A patch of exposed hydrocarbon beside a β-strand poses a double chemical problem: a binder has to cover greasy side chains while giving any backbone it buries a hydrogen-bonding partner. The addiction module toxin RelE, from unclassified Deltaproteobacteria, presents such a site to an 86-residue minibinder. All structures and binding effects here come from computation, not measurement.

The target sequence is: MTPLPYELLFKPSFFKDLKRLPKEIRDRLTLVFENIRRDPFAVAAKRLVGYTDLYRYRLGDYRLVYYVKRNERKIMILLIAHRKEVYRFLIKGGL

The starting binder, the first running best, is: HEEEEEEEESDEEQEELIEKQLEEILDGVRNFQPKKMKDAEVSGRSRKGNYLIIIAKSEIGYRLIVRFRKKNGKWEAEYFKIEKAQ

Structure prediction before any mutation:
């Protein structure tokens, strides 16, 4: 049985600074979003230990962080950050 | 007394906040997906209580949908999505 794709929602600031990403990473985001909405639990994504339904998708040296609302079949795209920076956000939110 | 409503000045300030947030989001989306969204312009809005939806449409049938929520007297963008119109 193939489930319906998830609906992607974006944190308002997400696209604000995308020009700071390497062009390769930026150019690949559309396919990454399509992959995530079809299977948010794919091998390239890891659930963050200690957090319910929070995931990170590996994209080179970058990590796309998103939250899955399983009951609503929605995904909230939160941020994309260099792997060295991503833990800063996790420490702040207890997420 | 109720002869002059502070509501009108507050509403103007809130409309400016809404417009600023919307333009930031729309600019980011236009830059990320220019083939789909570079000509997107606001085409409608709808308010339901403390929620406000604003829609911008492109000529080739894509739309940006931004949801705002009024919290503590201020309208703040809560999230947005991009989809192909039916």
């Amino acid at each position: 049985m193939t489930p319906l794709p998830y609906e992607l929602l974006f944190k308002p600031s997400f696209f604000k600074d995308l020009k700071r990403l390497p062009k390769e990473i930026r150019d690949r985001l559309t396919l990454v979003f399509e992959n995530i909405r079809r299977d948010p639990f794919a091998v390239a994504a890891k659930r963050l230990v200690g957090y319910t339904d929070l995931y990170r998708y590996r994209l080179g040296d970058y990590r796309l962080v998103y939250y899955v609302k399983r009951n609503e079949r929605k995904i909230m795209i939160l941020l994309i950050a260099h792997r060295k920076e991503v833990y800063r956000f996790l420490i702040k939110g207890g997420l | 007394h109720e002869e002059e409503e502070e509501e009108e000045e507050s509403d103007e300030e809130q409309e400016e906040l809404i417009e600023k947030q919307l333009e930031e989001i729309l600019d980011g989306v236009r830059n990320f997906q220019p083939k789909k969204m570079k000509d997107a312009e606001v085409s409608g809005r709808s308010r339901k209580g403390n929620y406000l939806i604003i829609i911008a449409k492109s000529e080739i049938g894509y739309r940006l949908i931004v949801r705002f929520r009024k919290k503590n007297g201020k309208w703040e963008a809560e999230y947005f999505k991009i989809e192909k119109a039916q």

From the binder's first helix, I25 meets target P12, V29 meets target F15, and F32 sits among target F15, L18, L29 and F33. Its fourth strand, including A77, Y79, F80 and K81, runs along the target from E7 to P12. Mutations are always in the binder, as is any residue not marked as the target's.

Does I25V/K81A help or hurt predicted binding? It hurts, and the start remains the running best. The shorter valine only grazes target P12, while alanine gives up K81's salt bridge to target E7 and its packing against target L9. Either loss could be responsible.

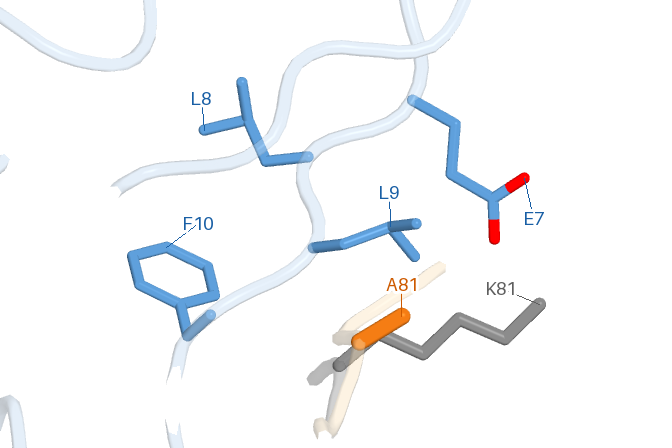
K81A beside target E7, L8 and L9, with the old side chain gray, the new one orange and target residues blue. In every panel, a dashed line is a polar contact in that particular model; the description keeps to bonds found in a majority of the models.

How does predicted affinity change with F32K/A77E? It falls steeply, and no reliable bound arrangement emerges. Charges replace both the ring in the target's hydrophobic patch and the methyl group against target P12, where burying them is probably costly.

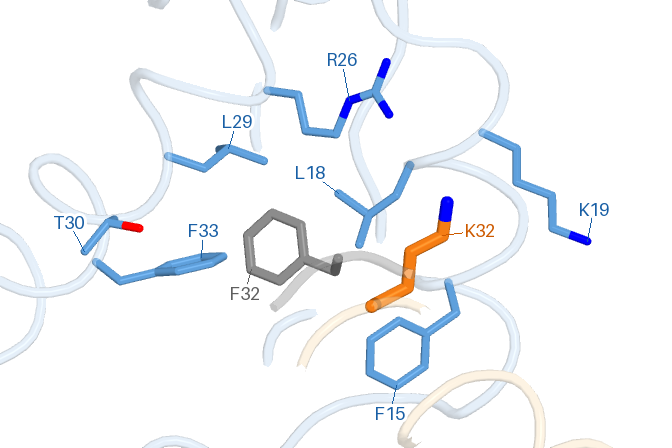
F32K with target F15, L18, L29 and F33.

What does V29I/E78D do to the modelled interaction? Nothing notable, so neither mutation is kept. I29 leaves target F15 and just brushes target L18. F32 and F80 also lose target F15, but E24 and I25 pick it up, perhaps in compensation. Position 78 stays acidic and at the fringe of target P12.

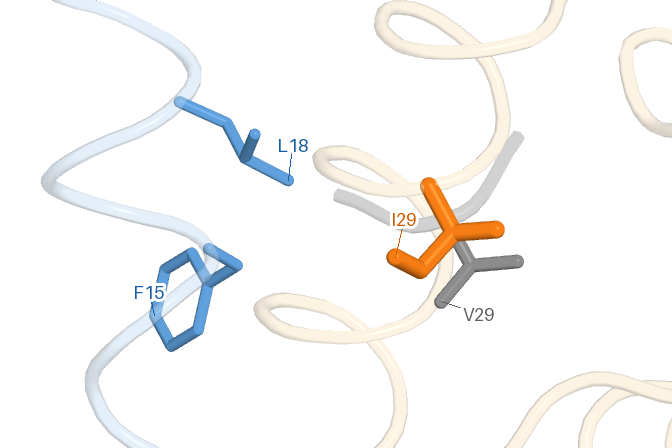
V29I near target F15 and L18.

Is E78I/F80Y expected to favour binding or disfavour it? It disfavours it strongly. Y80 retains the backbone hydrogen bond to target F10 but stops packing against target K11, and I78 merely skims target P12 and M76. The new hydroxyl may be awkward to bury, though these modest contact changes hardly explain so large a drop.

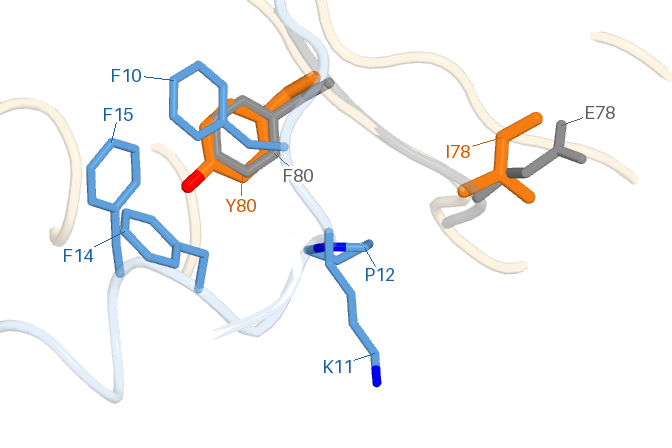
F80Y and E78I with target F10, K11, P12 and F15.

Is predicted binding helped or hurt by S46R/I53T? Neither, and the running best stands. These positions, on the binder's first and second strands, make no lasting contact with the target before or after mutation.

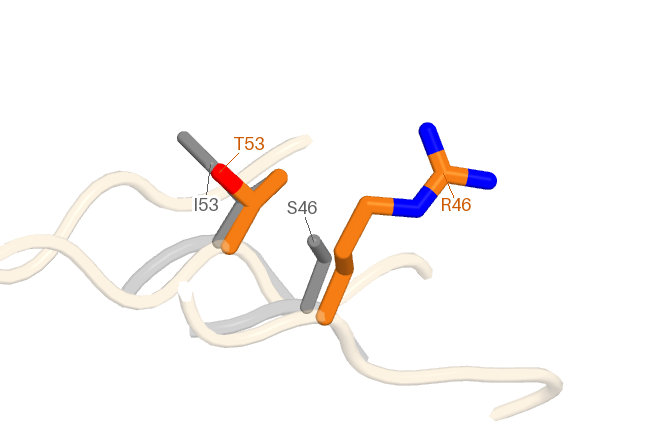
S46R and I53T, with no target residue near enough to draw.

What happens to predicted affinity with F32N/E78R? It drops sharply, leaving no trustworthy model of the complex. Small, polar asparagine is a poor substitute for a ring lying against target F15, L18, L29 and F33. That seems the likelier cause, although arginine near target P12 may contribute.

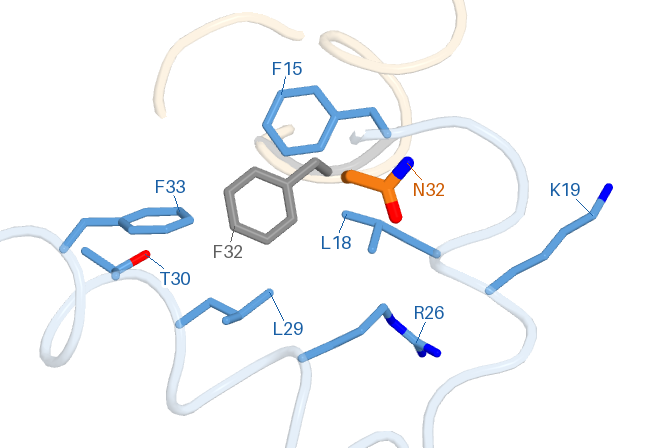
F32N among target F15, L18, L29 and F33.

How does Q33N/Y79Q affect the computed interaction? It holds about level, and the mutations are left behind. Loop residue 33 loses only a glancing touch on target T30. Q79 rests against target L9 and M76 as tyrosine did, and K81 adds packing on target E7. Position 79 apparently can do without a ring.

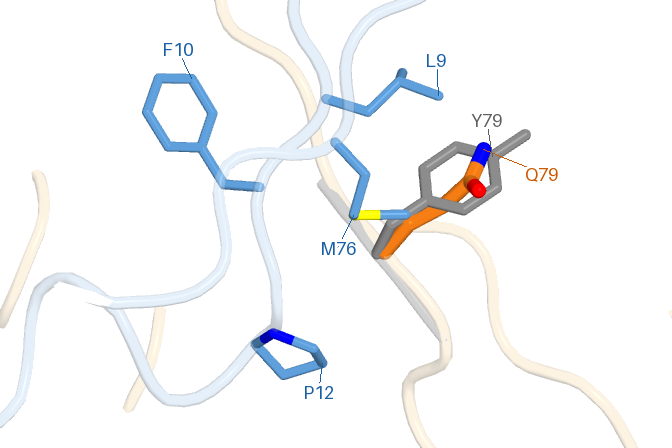
Y79Q beside target L9 and M76.

Does the prediction favour or disfavour G28I/F80Y? It disfavours this design heavily, and the binder cannot be placed with confidence. G28 lay just within reach of target F15, so isoleucine may crowd that spot. F80Y has now appeared in both this large loss and an earlier one, which casts suspicion on the hydroxyl without isolating it.

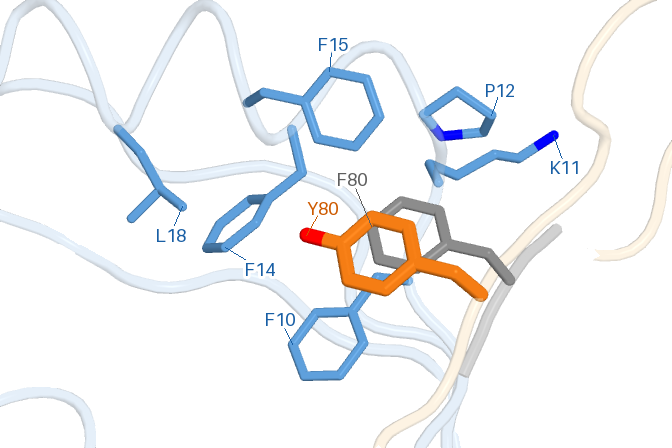
F80Y with target F10, K11, P12 and F15.

Does F32L/F80H help or hurt modelled binding? It hurts badly, with no dependable pose. Leucine offers the target's helical patch less surface than phenylalanine, and histidine brings polarity to the ring that lay against target F10, P12 and F15. Both plausibly erode the hydrophobic centre.

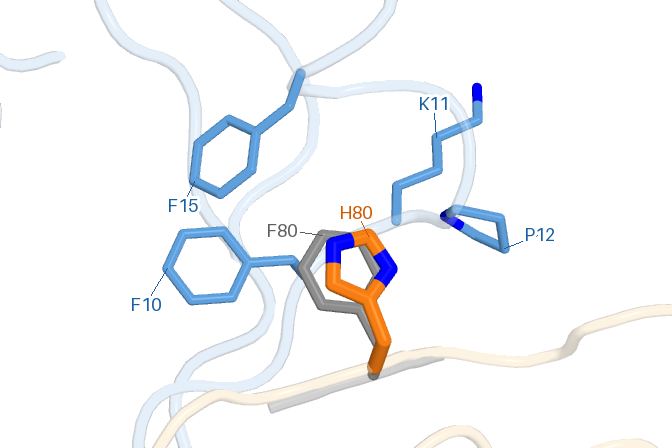
F80H laid onto the earlier design's pose, near target F10, P12 and F15.

Which way does predicted affinity move with F32W/A77R? It falls a long way, and the bound geometry becomes uncertain. Tryptophan enlarges the ring facing target F15 and L18, while arginine puts a long, charged chain where alanine met target P12. This design alone cannot separate their effects.

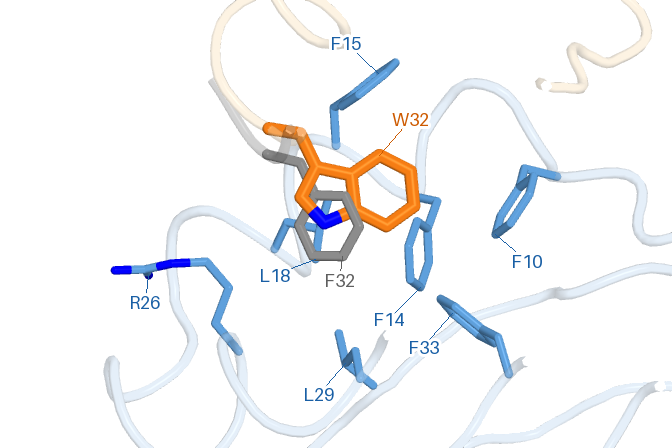
F32W with target F10, F14, F15, L18 and F33.

What does F32L/Y79S do to the predicted interaction? It loosens it greatly, and no convincing complex forms in the model. Both side chains shrink, one facing the target's helices and the other target L9 and M76. Leucine's recurrence in a large loss suggests that greasiness alone is insufficient at position 32.

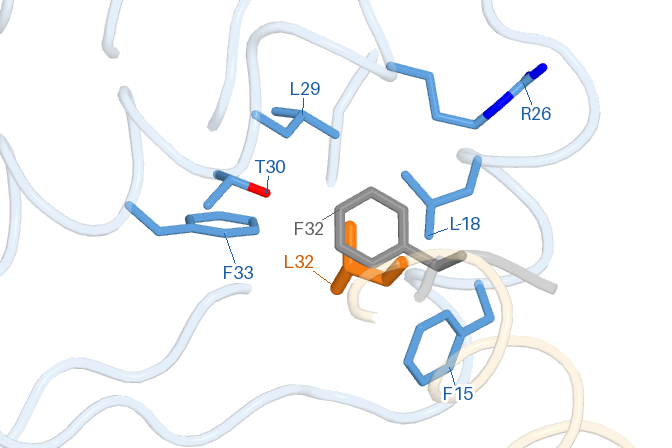
F32L among target F15, L18, L29 and F33.

Is binding predicted to be favoured or disfavoured by I60K/Y79S? It is disfavoured, so the start is still the running best. Loop position 60 has no stable target contact either way. S79 keeps target M76 but loses target L9, which tyrosine and glutamine both reach, so length may be what counts here.

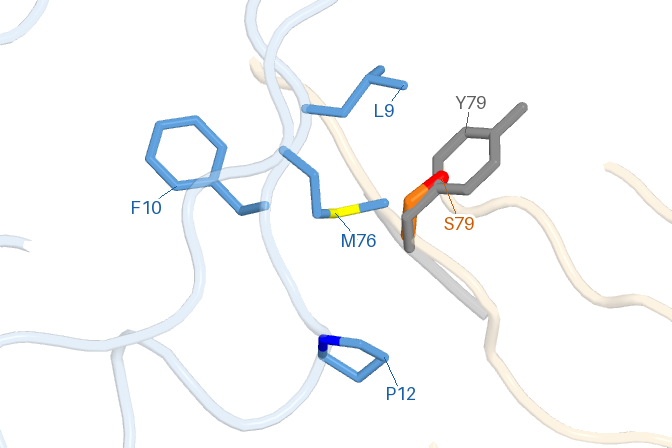
Y79S beside target L9 and M76.

Does I25L/F32W hurt or help predicted binding? It helps, and this design becomes the running best. L25 keeps target P12 and adds target F15. W32 gives up target L29 but gains target F10 and F14 while holding target F15, L18 and F33, and K81 now also packs against target E7. Broader coverage of the aromatic cluster probably explains the gain, though the credit cannot be divided. Since tryptophan can fit, A77R looks the likelier culprit in F32W/A77R.

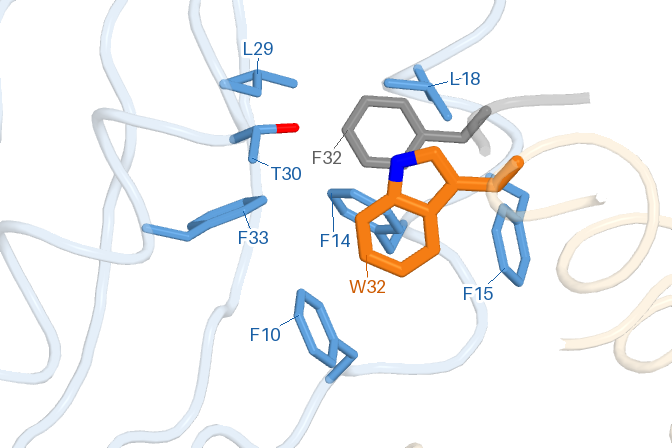
F32W with target F10, F14, F15, L18, L29 and F33.

How does predicted affinity respond to F80I/E83I? It falls below that of the running best. I80 preserves the backbone hydrogen bond to target F10 but loses target K11, and W32 shifts from target F14 to target L29. Removing E83's negative charge near target E7 might seem useful, but any benefit is outweighed, perhaps by losing the flat ring at 80.

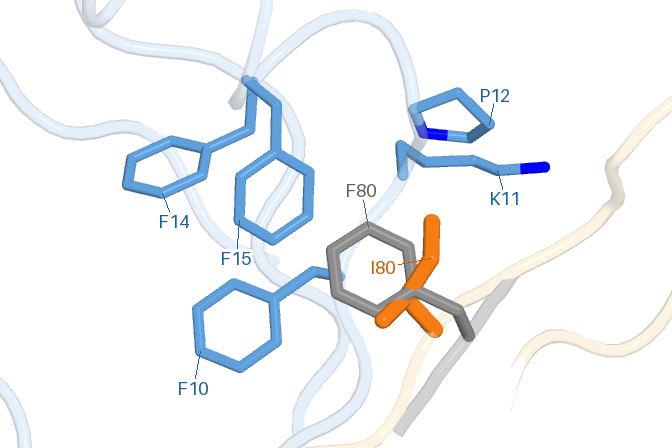
F80I near target F10, K11, P12 and F15.

What effect does V29I/A77E have on the modelled interaction? It loosens it severely. E77 still lies against target P12, but L25 loses that residue, W32 loses target F14 and F15, and I29 scarcely reaches target F15. V29I was tolerated earlier, in a different setting, so the larger, charged residue at 77 is the main suspect for disturbing the interface.

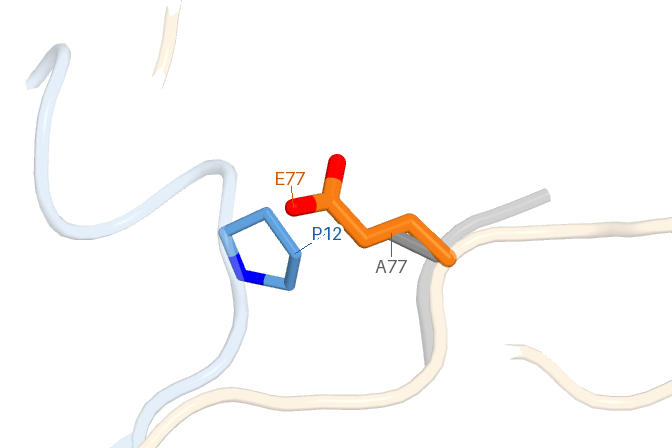
A77E beside target P12.

Does E78V/E83F favour or disfavour computed binding? It disfavours it, and the running best is unchanged. V78 stays peripheral, losing a faint touch on target K11. F83 removes the like-charge pairing with target E7 but finds no steady contact. The contacts do not really explain this loss.

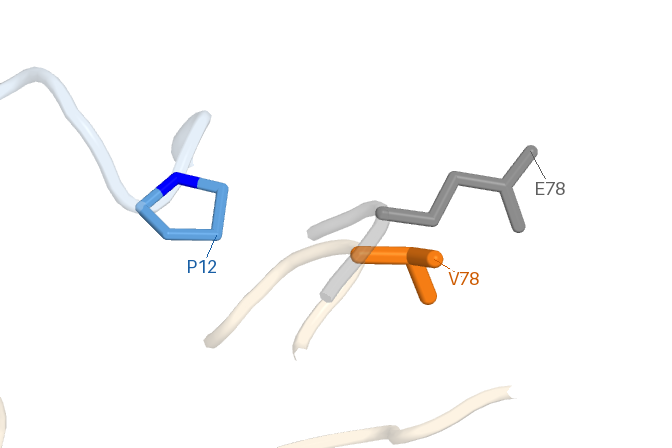
E78V near target P12.

Is S10I/V29A predicted to help or hurt binding? It helps, and both mutations join the running best. Loop position 10 makes no persistent target contact, and A29 only brushes target F15, where valine packed. A smaller residue might let neighbouring L25 and W32 settle, but the contacts give no clear reason, and neither mutation is tested alone.

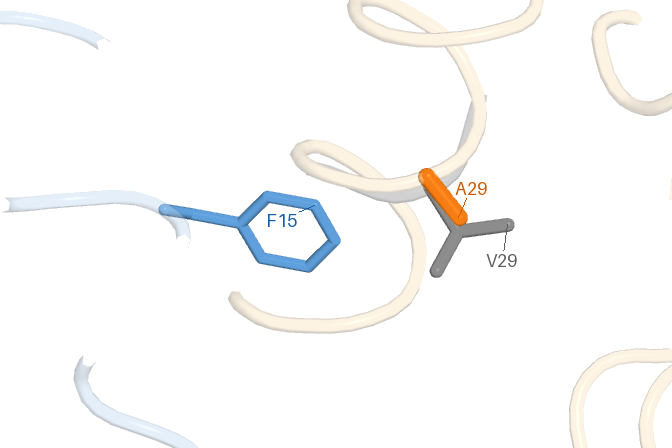
V29A beside target F15.

The best design overall carries S10I/I25L/V29A/F32W, has a confidently modelled interface and is predicted to bind far better than the start.

Its sequence is: HEEEEEEEEIDEEQEELIEKQLEELLDGARNWQPKKMKDAEVSGRSRKGNYLIIIAKSEIGYRLIVRFRKKNGKWEAEYFKIEKAQ

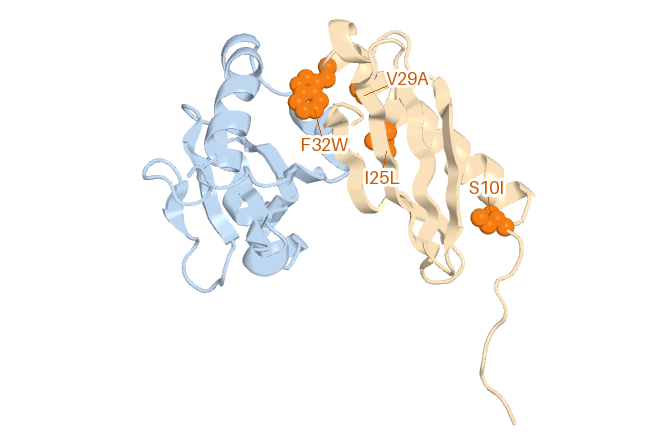
The whole final complex, with the target pale blue, the binder pale orange and the side chains changed by S10I/I25L/V29A/F32W as orange spheres.

For this target, the predictions favour an aromatic core supplied by binder positions 32 and 80. Tryptophan at 32 covers target F10, F14, F15, L18 and F33, accompanied by leucine at 25 on target P12 and F15. Phenylalanine at 80 lies against target F10, K11, P12, F14 and F15, and its backbone hydrogen-bonds to target F10. Around that core, they favour a small alanine at 77 against target P12, a side chain at 79 long enough to reach target L9 and M76, and lysine at 81 to pair with target E7. Position 29 can be small.

Because the mutations come in pairs, what to avoid is an inference: charged or smaller residues at 32, polar or non-aromatic replacements at 80, bulky charges at 77, and shortened side chains at 25 and 81. Designs that trade the peripheral glutamates at 78 or 83 for hydrophobic residues are also predicted to bind less well.